# Nanobody replacements against a DUF86 domain-containing protein

The target was a DUF86 domain-containing protein from Propionibacteriales.

Target sequence: MKERVAKDLLHMAAWFELAEGIVAGGGQEAYLADRIMCEASDGILMKLGEAAGRLRRSGVDVPEGVELRIAVAMRNALIHGYDVIDRDAVWETLKVNLPQWQRLLAPRIVEARRVLG

Starting nanobody, numbered sequentially along the chain: QVQLQESGGGLVQPGGSLRLSCAASGLTFSDYSMGWFRQAPGKEREFVAMISSSTGRTDYADSVKGRFTISRDNGKNTVYLQMDSLKPEDTAVYYCAASPFPMWLKNNPDLISSWGQGTQVTVSS

The predicted pose of the binder on its target:
Amino acid sequence: MKERVAKDLLHMAAWFELAEGIVAGGGQEAYLADRIMCEASDGILMKLGEAAGRLRRSGVDVPEGVELRIAVAMRNALIHGYDVIDRDAVWETLKVNLPQWQRLLAPRIVEARRVLG
Amino acid sequence: QVQLQESGGGLVQPGGSLRLSCAASGLTFSDYSMGWFRQAPGKEREFVAMISSSTGRTDYADSVKGRFTISRDNGKNTVYLQMDSLKPEDTAVYYCAASPFPMWLKNNPDLISSWGQGTQVTVSS
């Protein structure tokens, strides 16, 4: 694994942990009412999309279900689509889809820690 | 490779009903949000309905709310669109769509990871 790929994976790991913290808060209703948390989660998803873009350009192989192109498209939609952002969909992404990504990427993240360690 | 195959399109009179099916292969179906889009001649492809991968949460275009129902059967790797009270403006090619993320589908087709080939629905007297 190249050092730059390992760094991107560790950045994604840190963003997964922050998203977990948002989900572990007061639940969906509290999240939807908290404009600061909604903006923070958008930032997390945009940073994940940026890392996904770098990983995609590197040509790294990732598990099925970790679709780097779609993560990049998600980032672009968040930047340009603020009037159409479905906050329930963002919540579902944080609660369900990001933990799935984290599980699928876990072996690669462990390897990345060894490379940089 | 992912394959999405639509079926159930056809010609129907105004006020009639159709049920579309989309069989999926080459993916872990339960991990994907599924949706339906449509494209009428000379128009852009537009969102119709979606159902999330995890919660089963659904959403619909305003033009079809109360008339269309999306559902999924994870055991058969199939998503359905029940279309009732059909109107001439529902005439279009209907496309099945899959994405690992929910609801981003509504406003940006680039968030779709896989498309079906389409099935024609024609509502005409």
């Amino acid at each position: 694994m190249k050092e730059r790929v390992a760094k991107d994976l560790l950045h994604m790991a840190a963003w997964f942990e922050l998203a977990e913290g948002i989900v572990a808060g007061g639940g969906q209703e509290a999240y939807l009412a908290d404009r600061i948390m909604c903006e923070a989660s958008d930032g997390i998803l945009m940073k994940l999309g940026e890392a996904a873009g770098r990983l995609r350009r590197s040509g790294v192989d990732v598990p099925e279900g970790v679709e780097l192109r779609i993560a990049v498209a998600m980032r672009n939609a968040l930047i340009h689509g603020y009037d159409v952002i479905d906050r329930d969909a963002v919540w579902e992404t944080l609660k369900v889809n990001l933990p799935q990504w984290q599980r699928l990427l876990a072996p690669r993240i462990v390897e990345a820690r060894r490379v940089l360690g | 490779q992912v394959q999405l195959q639509e079926s159930g399109g056809g010609l129907v009179q105004p006020g009639g009903s159709l049920r579309l099916s989309c069989a999926a292969s080459g993916l872990t179906f339960s991990d994907y949000s599924m949706g339906w889009f449509r494209q009428a001649p000379g128009k852009e492809r537009e969102f119709v309905a979606m159902i999330s991968s995890s919660t089963g949460r659904t959403d619909y275009a305003d033009s079809v709310k109360g008339r269309f129902t999306i559902s999924r059967d994870n055991g058969k790797n199939t998503v359905y669109l029940q279309m009732d009270s059909l109107k001439p403006e529902d005439t279009a090619v209907y496309y099945c769509a899959a994405s690992p993320f929910p609801m981003w589908l509504k406003n940006n087709p680039d968030l779709i990871s896989s498309w079906g080939q389409g099935t024609q629905v024609t509502v005409s007297s």

All structures and binding effects described here were computed, and would need to be confirmed by experiment.

## 1. S99N in CDR3

The first round made the replacement S99N at a binder position with no lasting target contact. It was predicted to weaken binding, so the starting sequence remained the working design. The asparagine also found no partner, while the binder's Y32 lost its hydrogen bond to target E67 and its S113 left target I70. The larger side chain may have disturbed the neighbouring loops.

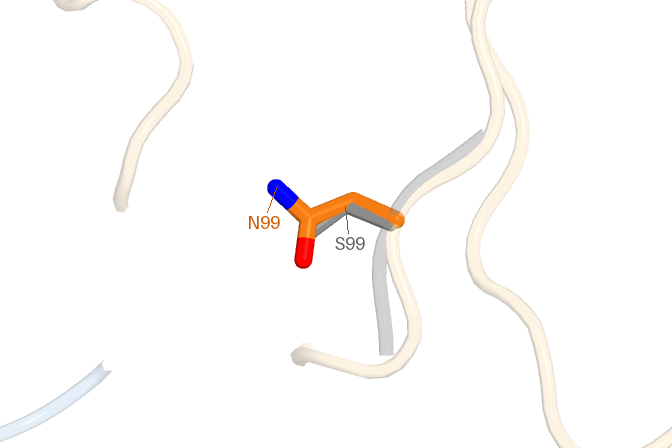
S99N, with the old binder overlaid on the new pose, the old side chain gray and the new one orange; target residues, blue in close-ups, are too distant to appear. Only one of the repeated predictions is pictured each time, with dashes for its possible hydrogen bonds; only those that persist from model to model count as bonds in the text.

## 2. I112V in CDR3

I112V shortened a binder residue that hydrogen-bonded to target R69 through the backbone. Computed binding went up, and the variant became the working design. Valine kept that bond, and the binder's W104 lost contact with target V90. These contacts did not explain the gain.

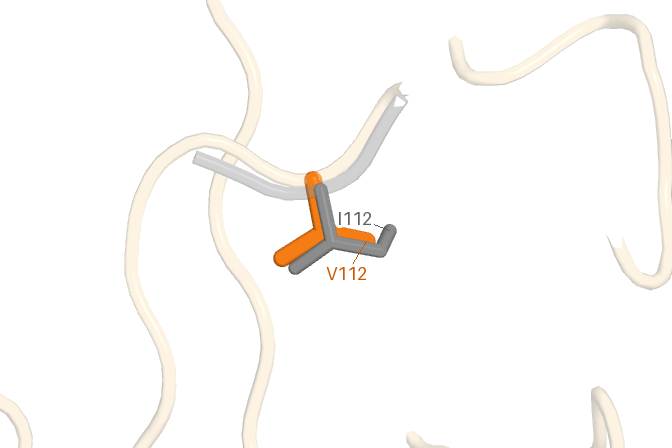
I112V, with no target residue near enough to be shown.

## 3. R57K in CDR2

The binder's R57 formed salt bridges with target D86 and E92 and lay against D88 and A89. The replacement R57K was predicted to diminish binding and was dropped. Lysine bridged only to D88, and the binder's S54 left target V96. In this pose, arginine's broad guanidinium group probably spanned the acidic patch better than a single amino group could.

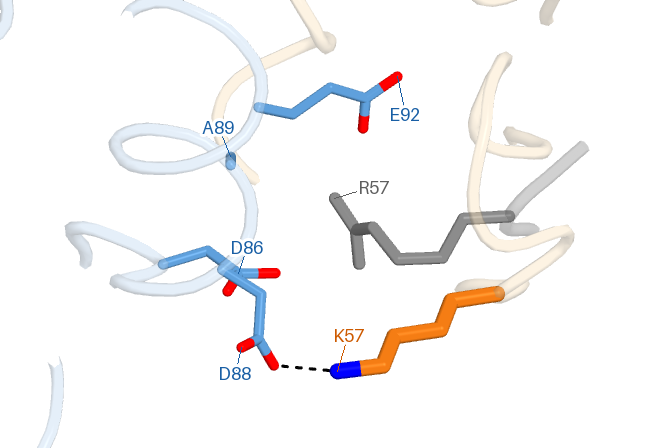
R57K with target D86, D88, A89 and E92.

## 4. W104Y in CDR3

W104Y exchanged a binder tryptophan that rested against target L78. By the model, the variant was far less likely to bind, and it was set aside. No reliable pose emerged, so its contacts could not be assigned. A smaller ring bearing a hydroxyl may have suited this nonpolar surface poorly.

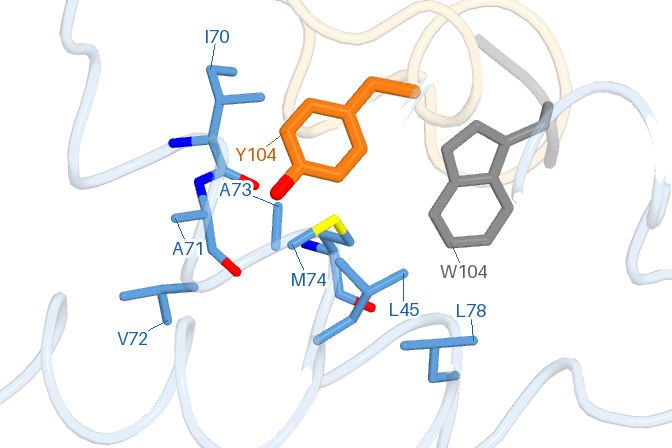
W104Y, with the variant overlaid on the earlier pose, among target L45, I70, A71, V72, A73, M74 and L78.

## 5. S33G in CDR1

S33G removed a binder side chain that had no persistent contact with the target. The replacement was predicted to boost binding and entered the working design. Glycine made no contact itself, but the binder's Y32 settled against target E67 and its M103 against D88 and E92, although S54 left target V96. The extra room or backbone freedom may have helped the loops seat.

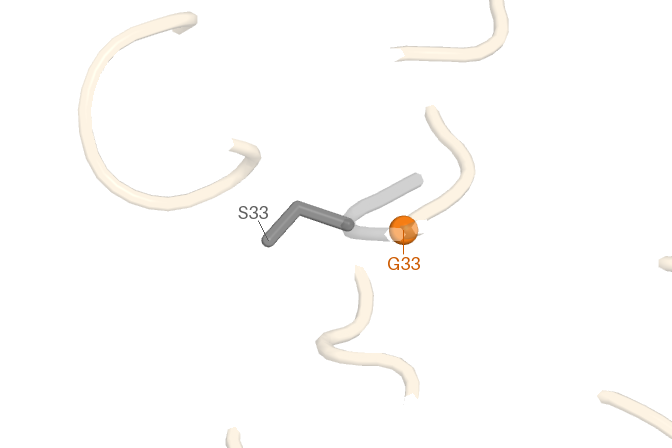
S33G, which has no target residue close enough to display.

## 6. D31T in CDR1

Before the replacement D31T, the binder's aspartate lay against target Q100 and hydrogen-bonded to it. The change was predicted to strengthen binding and was carried forward. Threonine stayed against Q100 without the bond, and the binder's P100 gained contact with target W101. A neutral side chain may have been easier to bury here than a carboxylate.

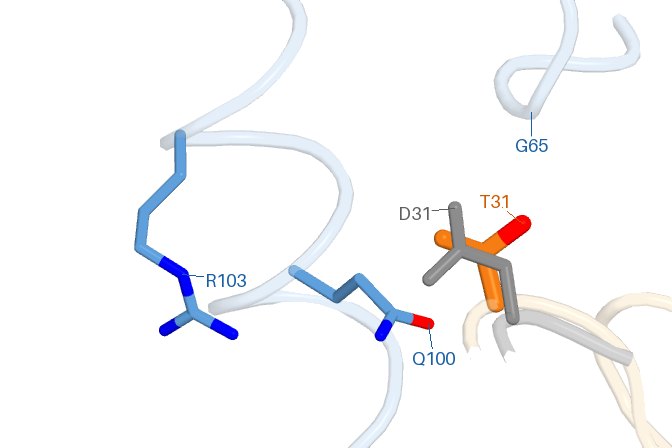
D31T with target G65, Q100 and R103.

## 7. T28R in CDR1

This round tested T28R, where the binder's threonine held target E64 through both backbone and side-chain hydrogen bonds. Computed binding stayed about level, and threonine was retained. Arginine preserved only the backbone bond and formed no salt bridge, which suggested that the side-chain bond was dispensable.

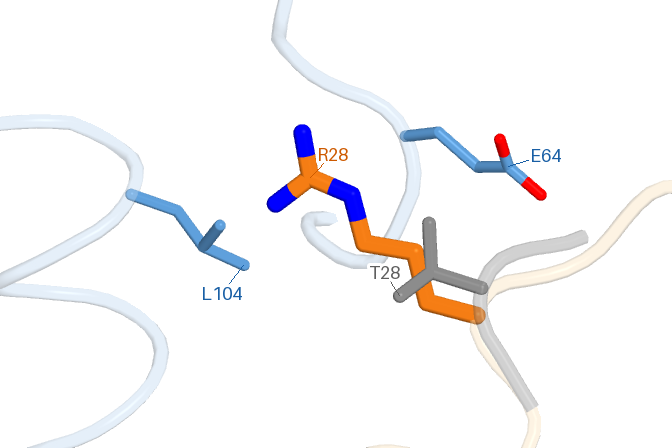
T28R with target E64 and L104.

## 8. P102Y in CDR3

P102Y put an aromatic ring in place of a binder proline that only grazed target E92 and N97. Computed binding fell sharply, and the working design stood. Tyrosine pressed against E92, but the binder's T28 and Y32 lost their contacts with target E64 and G65, respectively, while its Q1 picked up a backbone bond to E64. Proline may have been holding CDR3 in a shape that positioned the whole binder.

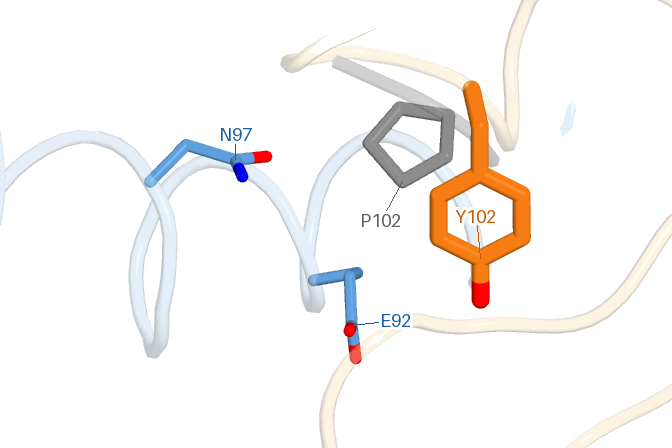
P102Y with target E92 and N97.

## 9. R57K in CDR2

R57K was tried again on the current working design, in which the binder's arginine bridged only to target D88. This time little change in binding was predicted, and arginine stayed. Lysine lost the bridge and merely brushed target E92. Arginine's advantage in round 3 may therefore have depended on the wider set of contacts it made then.

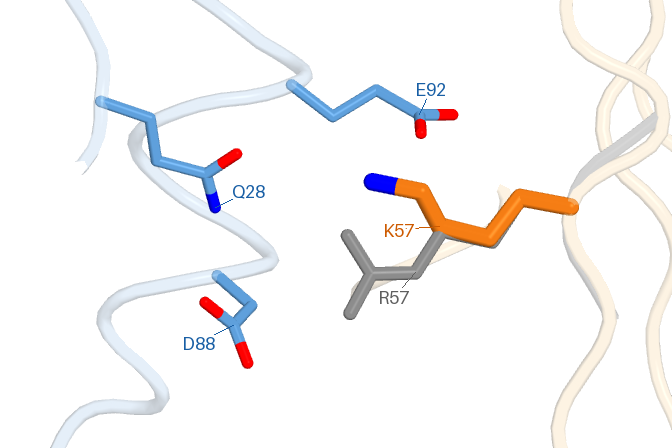
R57K with target Q28, D88 and E92.

## 10. L27I in CDR1

The binder's L27, in marginal contact with target E64, underwent the replacement L27I. By the model, the variant was about as likely to bind, and it was not adopted. Isoleucine was equally peripheral, so moving the side-chain branch probably altered little at the interface.

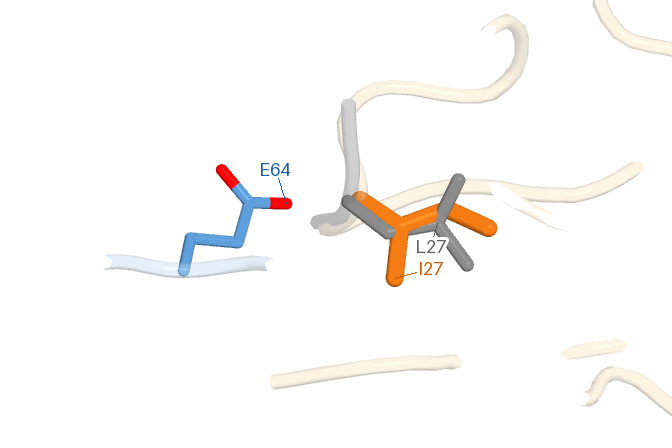
L27I beside target E64.

## 11. W104F in CDR3

The binder's W104 by now lay among target M74, A77, L78, A89 and V90 and hydrogen-bonded to T93. W104F was predicted to weaken binding greatly and was rejected. Phenylalanine reached only M74, A89 and V90 and could not form the bond. The binder's P100 also left target E67 and W101, and its M103 left D88. Together with round 4, this suggested that the site needed both the breadth of the indole ring and its NH donor.

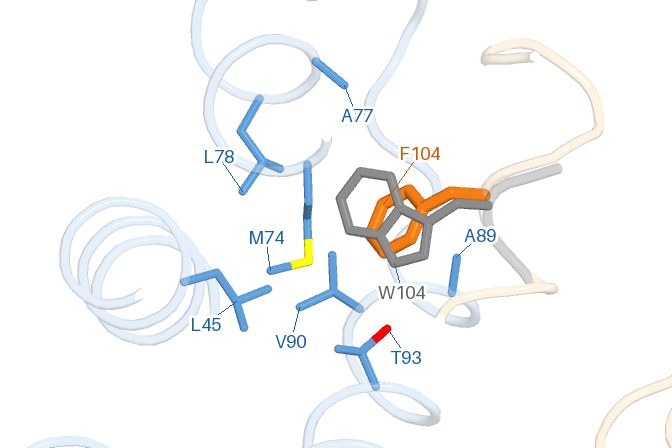
W104F among target L45, M74, A77, L78, A89, V90 and T93.

## 12. L111A in CDR3

L111A trimmed a binder leucine that covered target I70, A73 and M74. A steep drop in computed binding followed, so leucine was kept. Alanine scarcely reached I70 and A73, and the binder's T28 and Y32 again parted from target E64 and G65. A methyl group was probably too small to bury this hydrophobic stretch of helix.

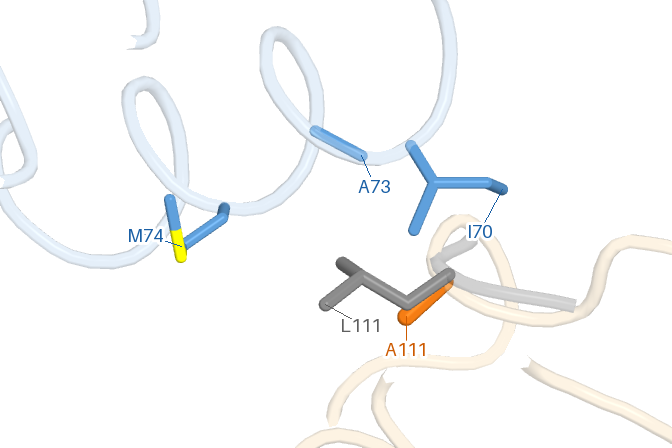
L111A with target I70, A73 and M74.

## 13. D110E in CDR3

D110E lengthened an acidic binder residue that had a backbone hydrogen bond to target R69. Predicted binding was essentially unchanged, as was the working design. Glutamate kept the same bond, which plausibly did not depend on side-chain length.

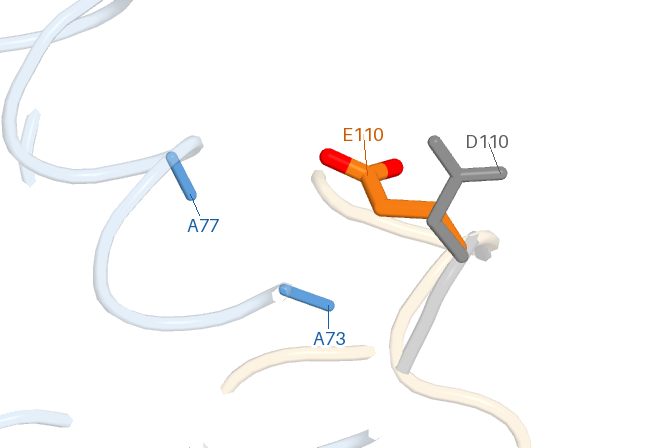
D110E with target A73 and A77.

## 14. Y32W in CDR1

The binder's Y32 lay against target G65 and E67, with hydrogen bonds to E67 and the backbone of E64. With Y32W, the model judged the binder less likely to bind, and the replacement was discarded. Tryptophan touched only E67 and made neither bond, and the binder's T28 also released E64. This polar target loop apparently suited tyrosine's hydroxyl and slimmer ring better.

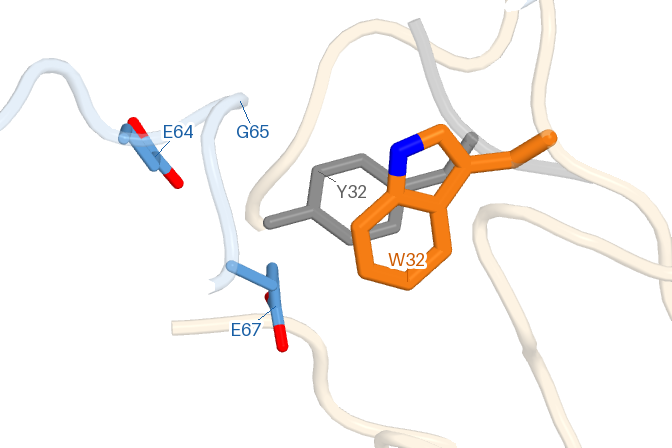
Y32W with target E64, G65 and E67.

## 15. S30Q in CDR1

S30Q extended a binder serine that just skimmed target Q100. Computed binding hardly moved, and serine remained. Glutamine came no more firmly into contact, and the binder's T31 slipped off Q100. The position probably lay too near the rim for added length to help.

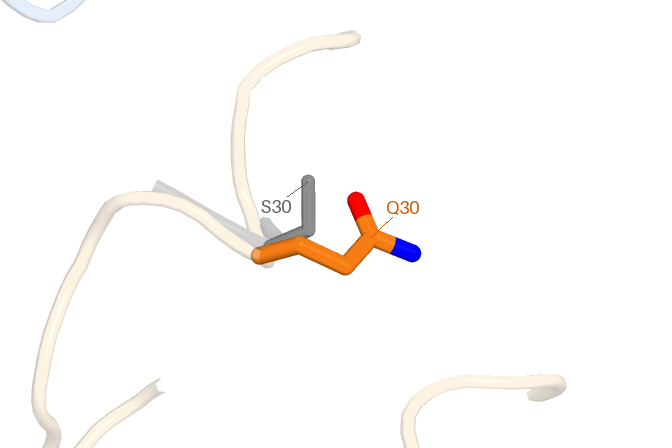
S30Q, with no target residue within drawing distance.

## 16. P102Q in CDR3

P102Q offered a flexible polar side chain in place of the binder proline lightly touching target E92 and N97. It was predicted to diminish binding substantially and was not kept. Glutamine lay against E92 and hydrogen-bonded to N97, and the binder's Q1, T31 and T55 gained bonds to target E64, Q100 and E92, respectively. Yet its T28 and Y32 lost the same contacts as in round 8. Since two dissimilar replacements both added local contact and fared poorly, proline's backbone constraint was probably what mattered.

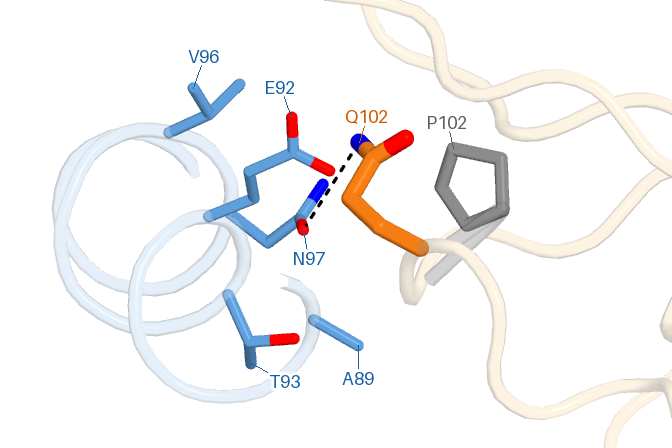
P102Q with target A89, E92, T93, V96 and N97.

## 17. S52N in CDR2

The binder's S52 hydrogen-bonded to target E92 before the replacement S52N. The variant was much less likely to bind, by the model, and serine was retained. Asparagine still bonded to E92, but the binder's T28 lost target E64 and its T31 lost Q100. Accommodating the bulkier amide may have displaced CDR1.

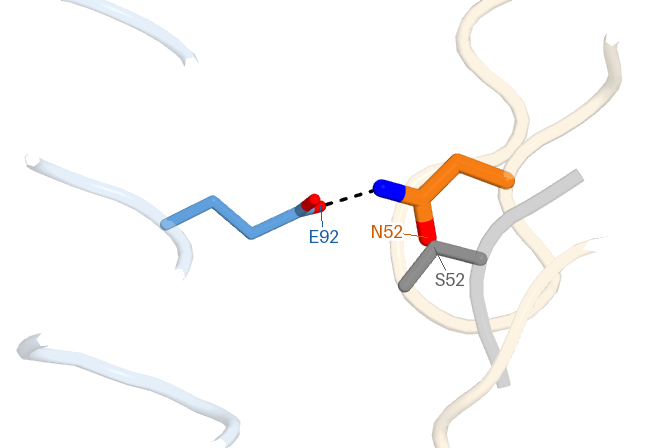
S52N beside target E92.

## 18. L27F in CDR1

L27F enlarged the binder leucine at the fringe of target E64. It was predicted neither to strengthen nor to weaken binding appreciably, and the working design was left alone. Phenylalanine made the same faint contact, suggesting, as in round 10, a position tolerant of different hydrophobic shapes.

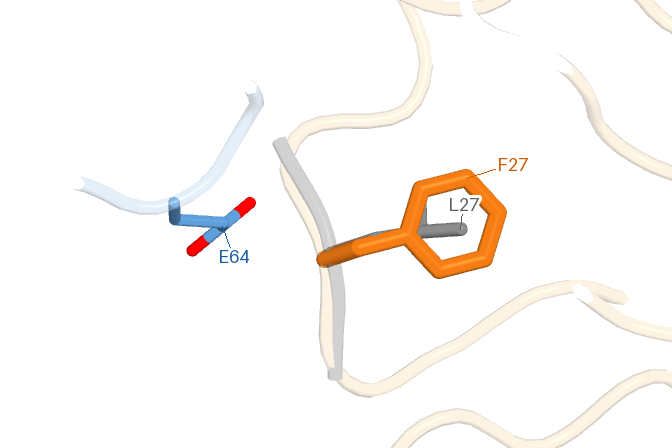
L27F beside target E64.

## The final design and the target's preferences

The best design carried I112V, S33G and D31T. It was predicted to bind far better than the starting nanobody, with a confidently modelled interface.

Final sequence: QVQLQESGGGLVQPGGSLRLSCAASGLTFSTYGMGWFRQAPGKEREFVAMISSSTGRTDYADSVKGRFTISRDNGKNTVYLQMDSLKPEDTAVYYCAASPFPMWLKNNPDLVSSWGQGTQVTVSS

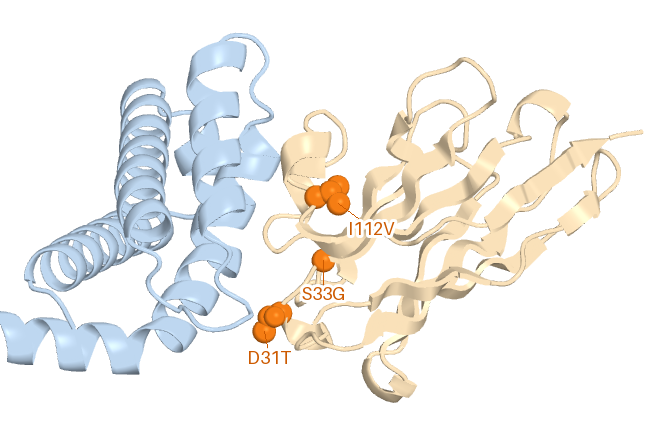
The final complex, with the target pale blue, the binder pale orange and the side chains that differ from the start as orange spheres.

The predictions favored a hydrophobic CDR3 laid against the target's helices. The binder needed tryptophan at 104, filling the site around target M74, A77, L78, A89 and V90 while bonding to T93, and a leucine-sized side chain at 111 over I70, A73 and M74. Proline was preferred at binder position 102, probably for loop shape. The binder's P100 and F101 covered target I70 and W101, and its M103 lay along D88, A89 and E92, although these three were never varied.

Around this core, the model favored tyrosine at binder position 32 for the target's E64–E67 loop and a small serine at 52 for target E92. It also preferred neutral threonine at 31 beside target Q100, glycine at 33 and valine at 112. Arginine at 57 suited the target's acidic patch, though its advantage depended on the design. Binder positions 27, 28, 30 and 110 tolerated the replacements tried without predicted gain.

The predictions argued against smaller aromatics at binder position 104, truncation at 111, loss of proline at 102, and added bulk at 32, 52 or 99. New hydrogen bonds alone were a poor guide to computed binding, which depended more on keeping the hydrophobic core filled and, apparently, the loops in shape.